Fitting a nanobody to an ester cyclase

A protein surface that mixes aliphatic side chains, charged groups and exposed backbone poses a problem of compensation: a binder gains by covering the nonpolar parts, but must replace the hydrogen bonds to water that any buried polar group gives up. The target here, an ester cyclase from Labilithrix luteola, presents such a surface across strands, helices and loops. The binder is a nanobody of 118 residues, with three variable loops called CDR1, CDR2 and CDR3. All structures and effects on binding described here are computed, and none is measured.

The target sequence is: MNHSPSTPNPPAGPKGLVPIVRAMREGIPDLRYRIDDLIVTDDAAAVRLWVTGTHEGSLFGLAPTHRRFEVAQMNFERFREGRIVAHHRLTDELGMMRQLGIVG

The starting nanobody is: QVQLQESGGGLVQAGGSLRLSCAASGSISSINVTGWYRQAPGKEREFVAAISWDGTTSYADSVKGRFTISRDNAKNTVYLQMNSLKPEDTAVYYCAVWQLDYDFKMYWGQGTQVTVSS

The predicted pose of the binder on its target:
Amino acid sequence: MNHSPSTPNPPAGPKGLVPIVRAMREGIPDLRYRIDDLIVTDDAAAVRLWVTGTHEGSLFGLAPTHRRFEVAQMNFERFREGRIVAHHRLTDELGMMRQLGIVG
Amino acid sequence: QVQLQESGGGLVQAGGSLRLSCAASGSISSINVTGWYRQAPGKEREFVAAISWDGTTSYADSVKGRFTISRDNAKNTVYLQMNSLKPEDTAVYYCAVWQLDYDFKMYWGQGTQVTVSS
Repeated sequence: MNHSPSTPNPPAGPKGLVPIVRAMREGIPDLRYRIDDLIVTDDAAAVRLWVTGTHEGSLFGLAPTHRRFEVAQMNFERFREGRIVAHHRLTDELGMMRQLGIVG
Repeated sequence: QVQLQESGGGLVQAGGSLRLSCAASGSISSINVTGWYRQAPGKEREFVAAISWDGTTSYADSVKGRFTISRDNAKNTVYLQMNSLKPEDTAVYYCAVWQLDYDFKMYWGQGTQVTVSS
């Protein structure tokens, strides 16, 4: 059984993290994910990657800053009996906001 | 919805080679990982190899140096080249896909039998 905000709900639909990714693609049309490491076992996968882009669209109501960012993201999936039973994502969101000039 | 179809399994002598294919159709995010898993009779399904959308790979220790995973993005197809096959490689091989930016489901093919005779 998955927990609500930081762990995606089970296959009831794509509503967990998808709206955030969709909103980011609107504000960052050149959003790109570059993988550095992929580690897979019988019951888990870990993906270490970089998220890059340029703030050229409206992002969460903010006008474009036209600045670039590059931040790390880690993803961890747990599998059980052929199903994803947990998903954990950690993104350097503060770093992104600072690079875009939105915070501080 | 993603649909996967494996092909390329069969009977082969020890030391021989096979190439498995996993063709994907449906709504596939560009941020996906495709993996091969296998299940021998009486054993749990185990990881074999995986490849990400940008070509980064991961292999189980038992197949490193003998198996190579690759992808053809134009055909939405992932391949598993299996060389130097051993009887211990005998199993049903399953293709699986999961997407990092979409629903948190694993999508599975129906499996293809690989039998390595001594």

Numbering runs sequentially along each chain and follows no antibody scheme. Residues belong to the binder unless assigned to the target. Each candidate is made from the running best, initially the starting nanobody, and compared with it.

The first candidate combines p.Ile51Pro in CDR2 with p.Phe104Gly in CDR3 and comes out behind in the prediction. Neither original residue has a steady contact with the target, and the variant cannot be placed reliably. Proline removes a backbone hydrogen bond donor and glycine adds flexibility, so altered loop shape is a possible cause.

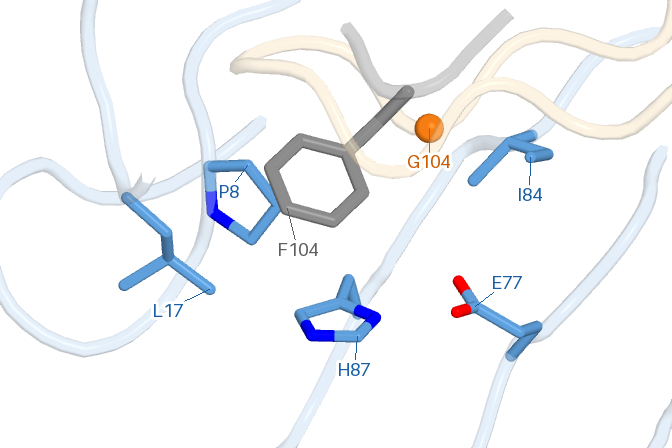
The p.Phe104Gly change is laid onto the earlier pose, with the old side chain gray, the new residue orange and target residues, including Leu17, Ile84 and His87, blue. In every panel, a dashed line is a polar contact in that particular model; the text follows the consensus of the predictions, so the two can differ.

With p.Ala50Asn in CDR2 and p.Phe104Leu, predicted binding is greatly reduced. One change adds a polar amide and the other trades a ring for a branched chain. With no steady contacts at either position beforehand and no dependable pose afterward, the loss is unexplained.

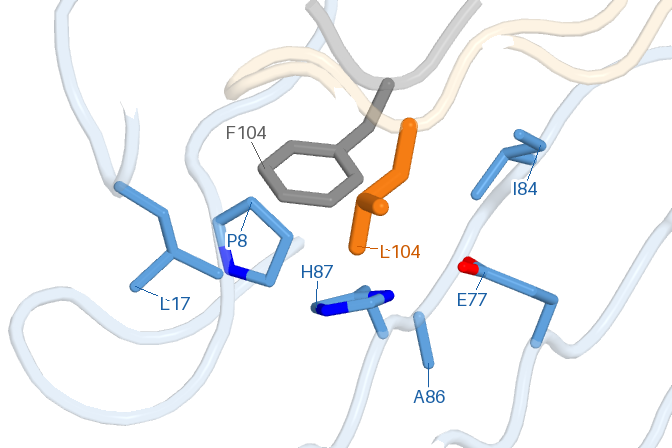
Overlaid on the earlier pose, p.Phe104Leu appears with target Leu17, Ile84 and His87.

The CDR2 pair p.Asp54Gly and p.Ser58Asp scores far below the running best. In effect, a negative charge moves between two positions that have no consistent hold on the target. No convincing complex emerges to show why this is unfavorable.

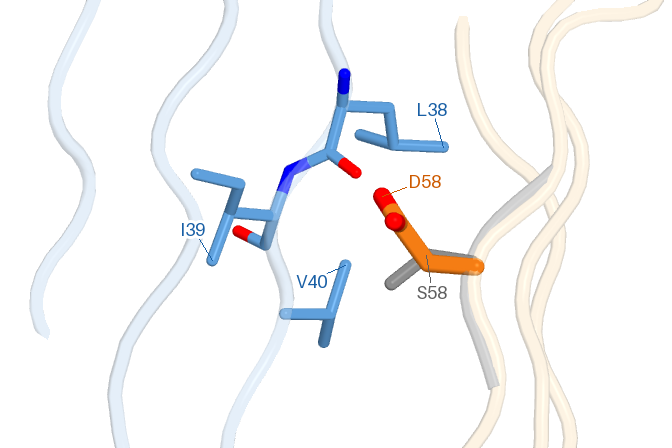
The p.Ser58Asp change is superimposed on the earlier pose beside target Leu38, Ile39 and Val40.

Combining p.Val33Glu in CDR1 with p.Asp54Leu is predicted to impair binding severely. Neither starting residue engages the target steadily, and the variant's placement is uncertain. A carboxylate replacing valine could be costly to bury, but no contacts confirm this.

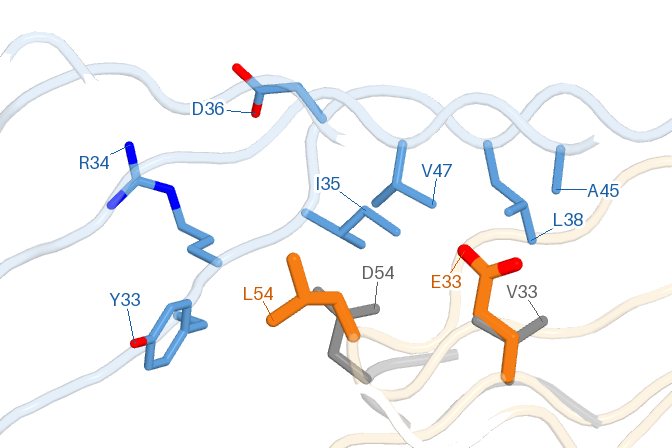
Both p.Asp54Leu and p.Val33Glu are laid onto the earlier pose, near target Arg34, Ile35 and Leu38.

Joining p.Ile51Pro to p.Phe104Arg leaves the nanobody far behind in the prediction. Proline again constrains the CDR2 backbone, and arginine puts a positive charge in place of a nonpolar ring. Neither position has a steady contact to lose, and the new pose is too uncertain to reveal the cause.

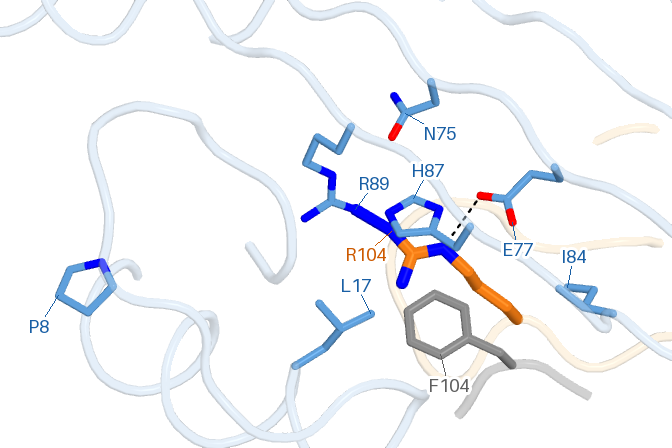
The p.Phe104Arg change is drawn with target Leu17, Glu77, His87 and Arg89.

A candidate carrying p.Trp53Asn in CDR2 and p.Phe104Thr comes out far ahead in the prediction. Two aromatic residues without steady contacts give way to smaller polar ones, and the nanobody shifts position. Asn53 only grazes target Ile35, while Thr104 hydrogen bonds to the backbone of target Gly13 and rests against target Leu17 and His87. Elsewhere, Ile31 now meets target Ile35, and Thr56 bonds to that residue's backbone and lies against target Asp37. The new side chains may let the loops settle, though neither change can be credited alone. Both are carried forward.

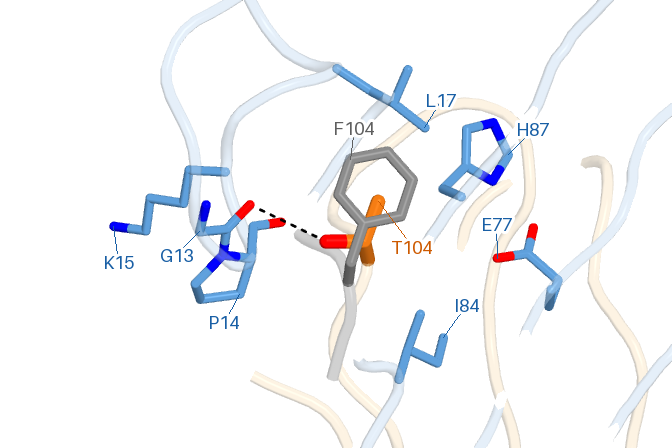
The p.Phe104Thr change is shown among target Gly13, Pro14, Leu17 and His87.

After p.Ile51Leu and p.Asp54Ser, predicted binding is essentially unchanged, and the pair is not kept. Either side chain at position 51 merely brushes target Leu38. Serine preserves the hydrogen bond from position 54 to the backbone of target Ile35 and adds packing there, while Thr56 loses its own packing against that residue. The hydrogen bond may matter more than the aspartate's charge.

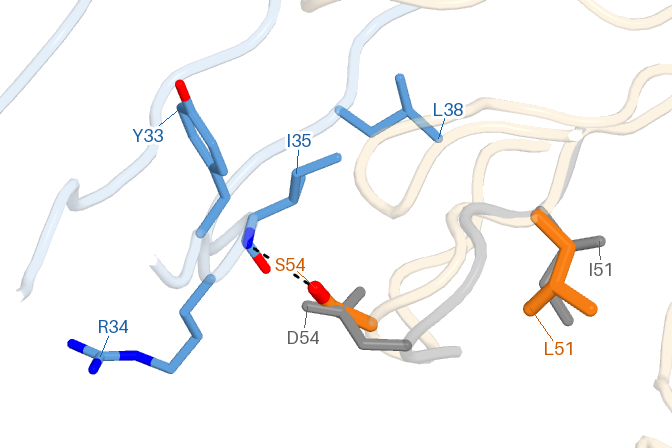
The changes p.Asp54Ser and p.Ile51Leu appear with target Arg34, Ile35 and Leu38.

The pairing of p.Ser52Leu in CDR2 with p.Leu100Val in CDR3 badly underperforms in silico. Leu52 presses on target Ile35 and Leu38, which serine scarcely reaches. Val100 retains contact with target Val47 and a backbone hydrogen bond to target Arg89, and also meets target Asn75. However, Asp54 and Thr56 both lose their bonds to the backbone of target Ile35. The larger residue at 52 plausibly props CDR2 away from the strand, at a cost that extra packing does not repay.

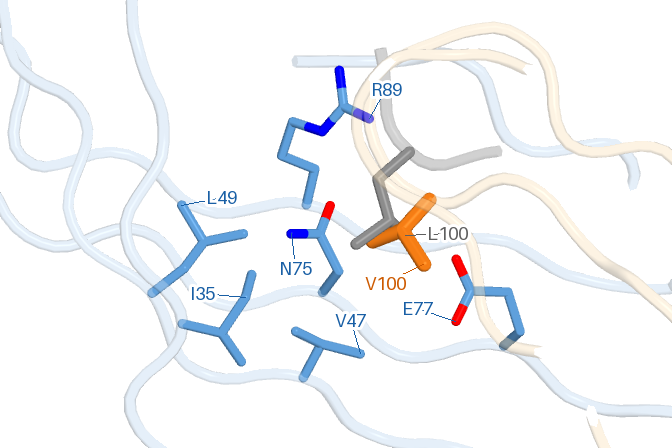
The p.Leu100Val change is drawn with target Val47, Asn75 and Arg89.

Introducing p.Ser52Asn with p.Asp101Gln in CDR3 sharply reduces predicted binding. In the running best, Asp101 lies against target Val21 and Tyr33 and forms a salt bridge with target Arg25. Neutral glutamine cannot supply that charge pairing, and asparagine may crowd position 52. The variant has no reliable pose to distinguish these explanations.

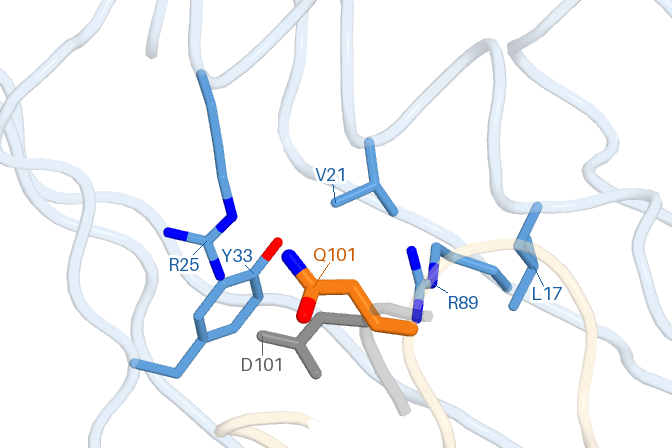
Placed on the earlier pose, p.Asp101Gln is seen with target Val21, Arg25 and Tyr33.

The candidate with p.Ile31Met in CDR1 and p.Thr56Asp in CDR2 scores far below the running best. Ile31 normally covers target Tyr33 and Ile35, while Thr56 combines its hydrogen bond with packing against target Ile35 and Asp37. The new complex is uncertain, but repulsion between Asp56 and target Asp37 is a reasonable suspicion.

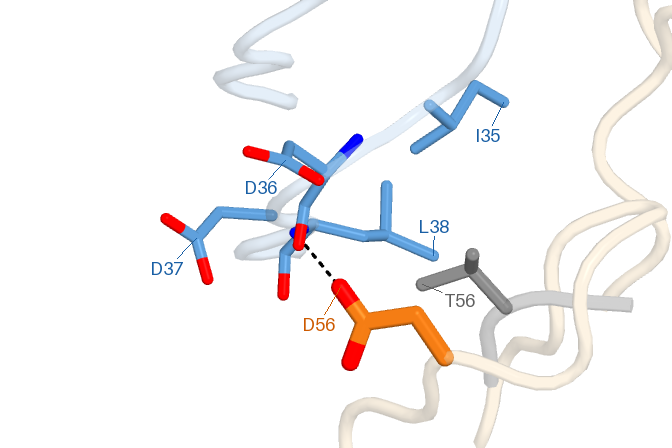
The p.Thr56Asp change is shown beside target Ile35, Asp36 and Asp37.

Together, p.Asp54Leu and p.Leu100Lys are predicted to impair binding. Leu54 touches target Arg34 but forfeits the hydrogen bond to target Ile35. Lys100 leaves target Val47 for target Leu49 and bonds to target Gln73 and Asn75, yet brings its positive charge close to target Arg89. Repulsion and the lost bond probably outweigh the new contacts.

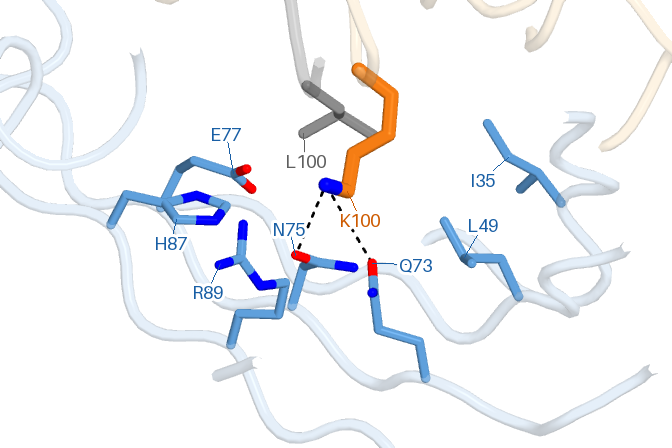
Target Leu49, Gln73, Asn75 and Arg89 are drawn around p.Leu100Lys.

With p.Asp101Glu and p.Lys105Val, both in CDR3, predicted binding is improved. Glutamate, longer by one methylene, keeps the salt bridge to target Arg25 and the packing against target Val21 and Tyr33. Val105 settles on the ring of target Pro14, which lysine only skims. Tyr102 also gains contact with target Val21 and a hydrogen bond to target Arg25, and Thr104 reaches target Ile84. The loop as a whole appears better seated, with the share due to each change unknown. This candidate becomes the running best.

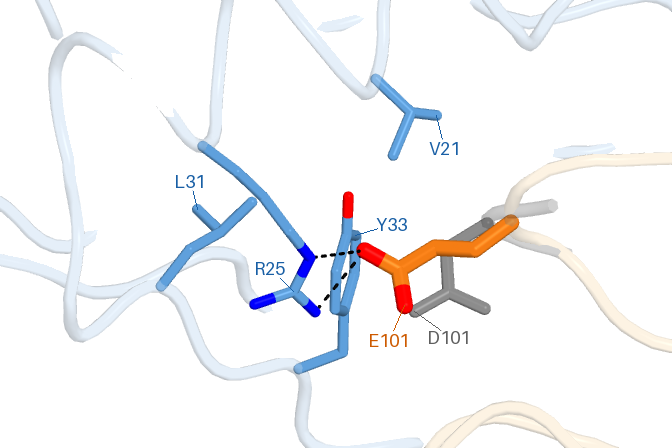
The p.Asp101Glu change appears with target Val21, Arg25 and Tyr33.

A candidate bearing p.Ile31Val and p.Tyr102Thr comes out about level in the prediction and is not adopted. Valine still covers target Tyr33 and Ile35. Position 102 gives up its backbone hydrogen bond with target Val18 and its contacts with target Val21 and Arg25, retaining only a light touch on target Leu17 and Val18. New packing of Thr104 against target Pro14 may compensate, or the tyrosine may contribute less than its contacts suggest.

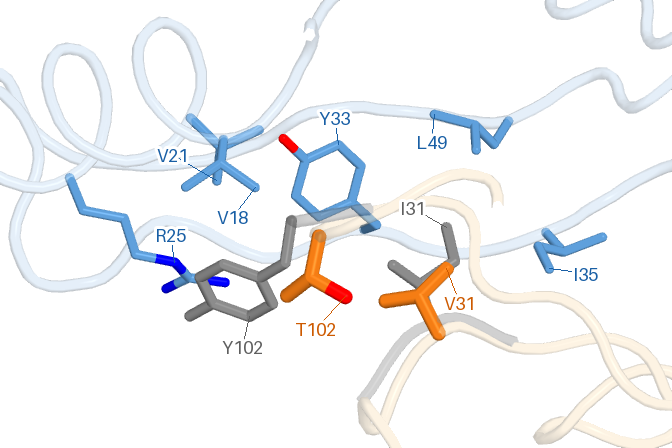
The changes p.Tyr102Thr and p.Ile31Val are shown with target Val18, Val21, Arg25, Tyr33 and Ile35.

The combination of p.Thr56Gly and p.Asp103Leu falls far behind in the prediction. In CDR3, Leu103 reaches target Leu17 and His87, whereas aspartate only brushes target Pro14. Glycine, however, surrenders the threonine's hold on target Ile35 and Asp37. Glu101 also leaves target Val21, and the hydrogen bonds from Tyr102 to target Arg25 and from the Thr104 backbone to target Pro14 disappear. Both loops seem to be disturbed.

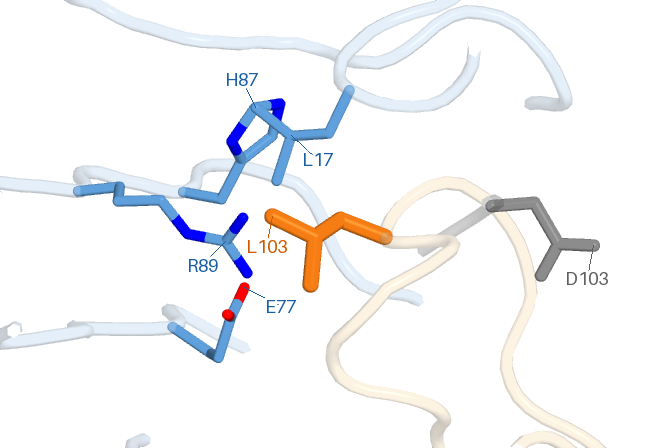
With the old binder laid onto the new pose, p.Asp103Leu is seen near target Leu17 and His87.

With p.Ile31Val and p.Thr104Ile, predicted binding is about the same, so the running best stands. Val31 keeps target Tyr33 but loses target Ile35. Ile104 retains packing against target Ile84 and His87 and adds target Leu17, while its backbone bond to target Pro14 is lost, as is the contact of Met106 with target Arg83. Isoleucine branches at the beta carbon as threonine does, and the result suggests that the hydroxyl is dispensable.

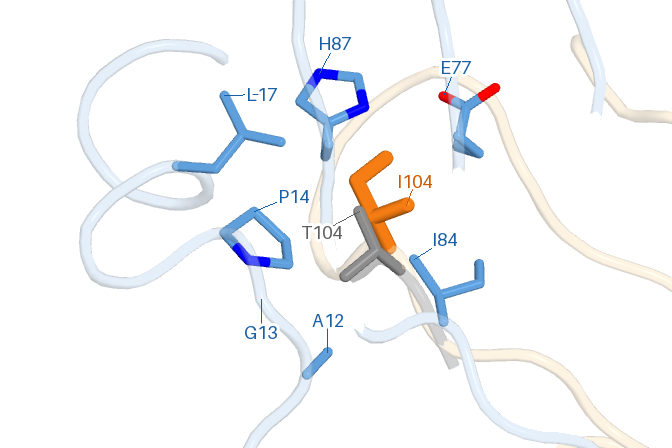
The p.Thr104Ile change is drawn among target Pro14, Leu17, Ile84 and His87.

When p.Ile31Val accompanies p.Met106Leu in CDR3, the candidate scores far below the running best. Val31 again keeps only target Tyr33, and leucine meets the same target residues as methionine: Phe79, Arg83 and Ile84. Yet the pose shifts, separating Trp98 from target Ile84 and Glu101 from target Val21, and breaking the backbone bond of Thr104. Because Val31 is tolerated in two other pairings, suspicion falls on leucine, whose branched chain may fit less easily than flexible methionine.

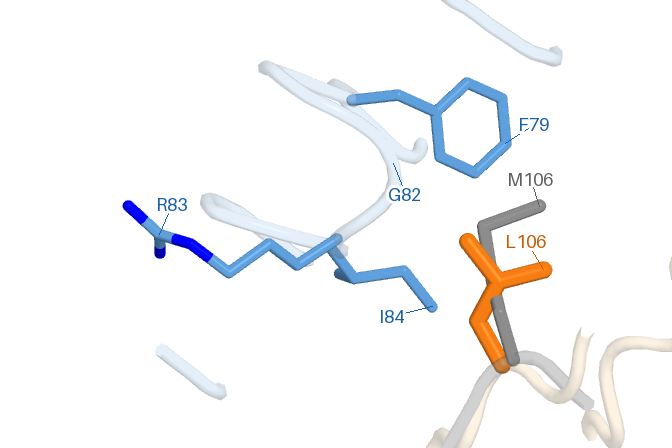
Target Phe79, Gly82, Arg83 and Ile84 are shown with p.Met106Leu.

The changes p.Ser52Phe and p.Thr104Leu are predicted to impair binding greatly. Ser52 lies against target Ile35 in the running best, and Thr104 against target Ile84 and His87, but the variant finds no trustworthy pose. Crowding at 52 would agree with the other enlargements there, although leucine at 104 may also contribute.

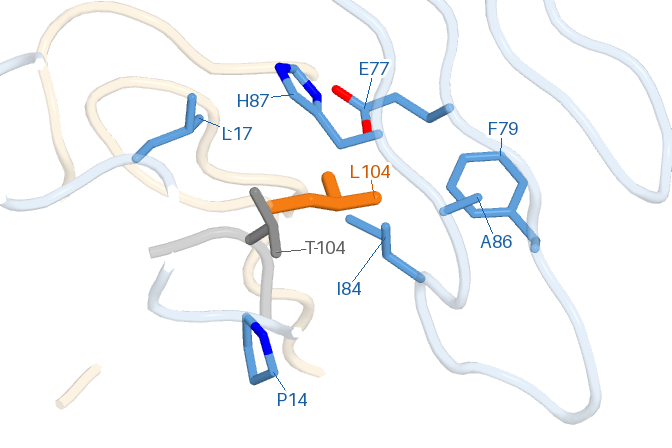
The p.Thr104Leu change is overlaid on the earlier pose with target Pro14, Leu17, Ile84 and His87.

A candidate with p.Thr56Asp and p.Tyr102His strongly underperforms in silico. Asp56 still touches target Ile35 but no longer bonds to its backbone, and His102 abandons the target helix for a glancing contact with target Arg89. As the nanobody moves, Asp54 and Thr104 lose contacts too. Since threonine is tolerated at 102, the acid introduced near target Asp37 is again suspect, without histidine being cleared.

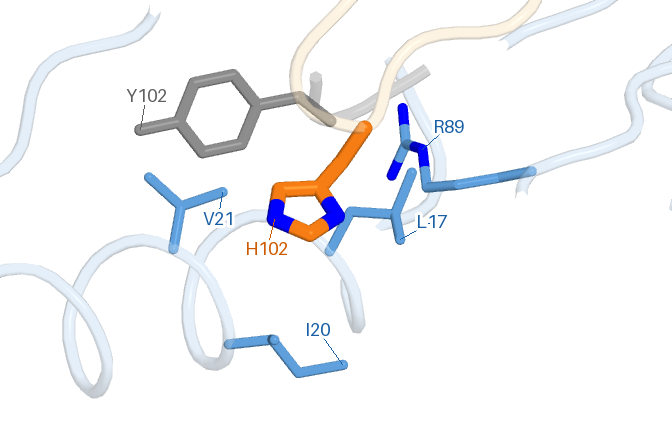
The p.Tyr102His change appears with target Leu17, Val21 and Arg89, the old binder being laid onto the new pose.

With p.Leu100Arg and p.Tyr102Gly, predicted binding is greatly reduced. Arg100 exchanges packing against target Val47 for a hydrogen bond to target Gln73 and a place beside the like charge of target Arg89. Gly102 loses the tyrosine's helix contacts, and in the shifted pose Ile31, Asp54 and Thr56 all stop packing against target Ile35. Repulsion, as inferred for lysine, may combine here with a looser loop.

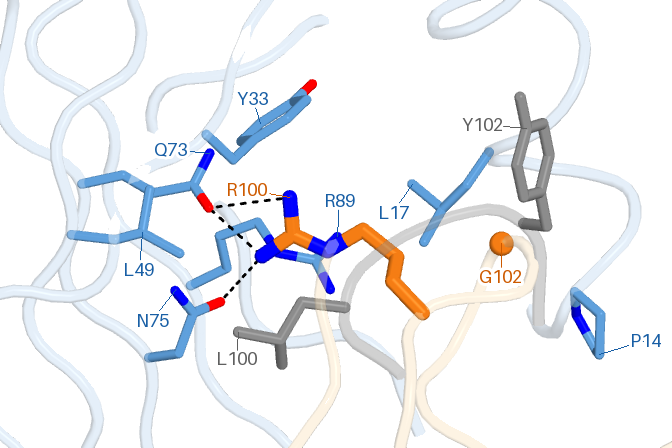
The changes p.Leu100Arg and p.Tyr102Gly are shown with target Leu17, Gln73, Asn75 and Arg89.

The best design overall carries p.Trp53Asn, p.Asp101Glu, p.Phe104Thr and p.Lys105Val. It far outperforms the starting nanobody in silico, and its interface is predicted with moderate confidence.

Its sequence is: QVQLQESGGGLVQAGGSLRLSCAASGSISSINVTGWYRQAPGKEREFVAAISNDGTTSYADSVKGRFTISRDNAKNTVYLQMNSLKPEDTAVYYCAVWQLEYDTVMYWGQGTQVTVSS

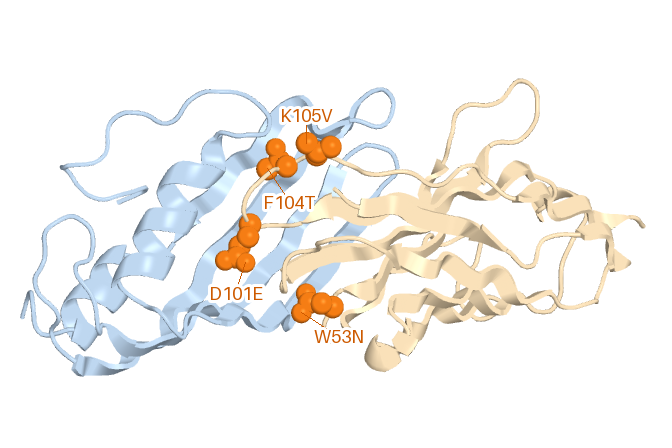
The final complex shows the target in pale blue and the nanobody in pale orange, with side chains that differ from the start as orange spheres.

On this target, the predictions favor small polar side chains along the exposed strand: serine at 52, with aspartate or serine at 54 and threonine at 56 hydrogen bonding to the backbone of target Ile35. Isoleucine or valine at 31 covers target Tyr33. In CDR3 they favor leucine at 100 against target Val47, an acid at 101 paired with target Arg25, beta-branched threonine or isoleucine at 104 beside target Ile84 and His87, valine at 105 on target Pro14, and methionine at 106 against target Phe79. Trp98 and the framework residues Phe47 and Trp108 extend the modelled interface, although alternatives there are untested.

The predictions disfavor bulk at 52, aspartate or glycine at 56, positive charge at 100 near target Arg89, and leucine at 106. Because the changes come in pairs, each preference remains an inference. The recurring pattern is that added packing does not rescue a candidate that loses hydrogen bonds to the backbone of target Ile35.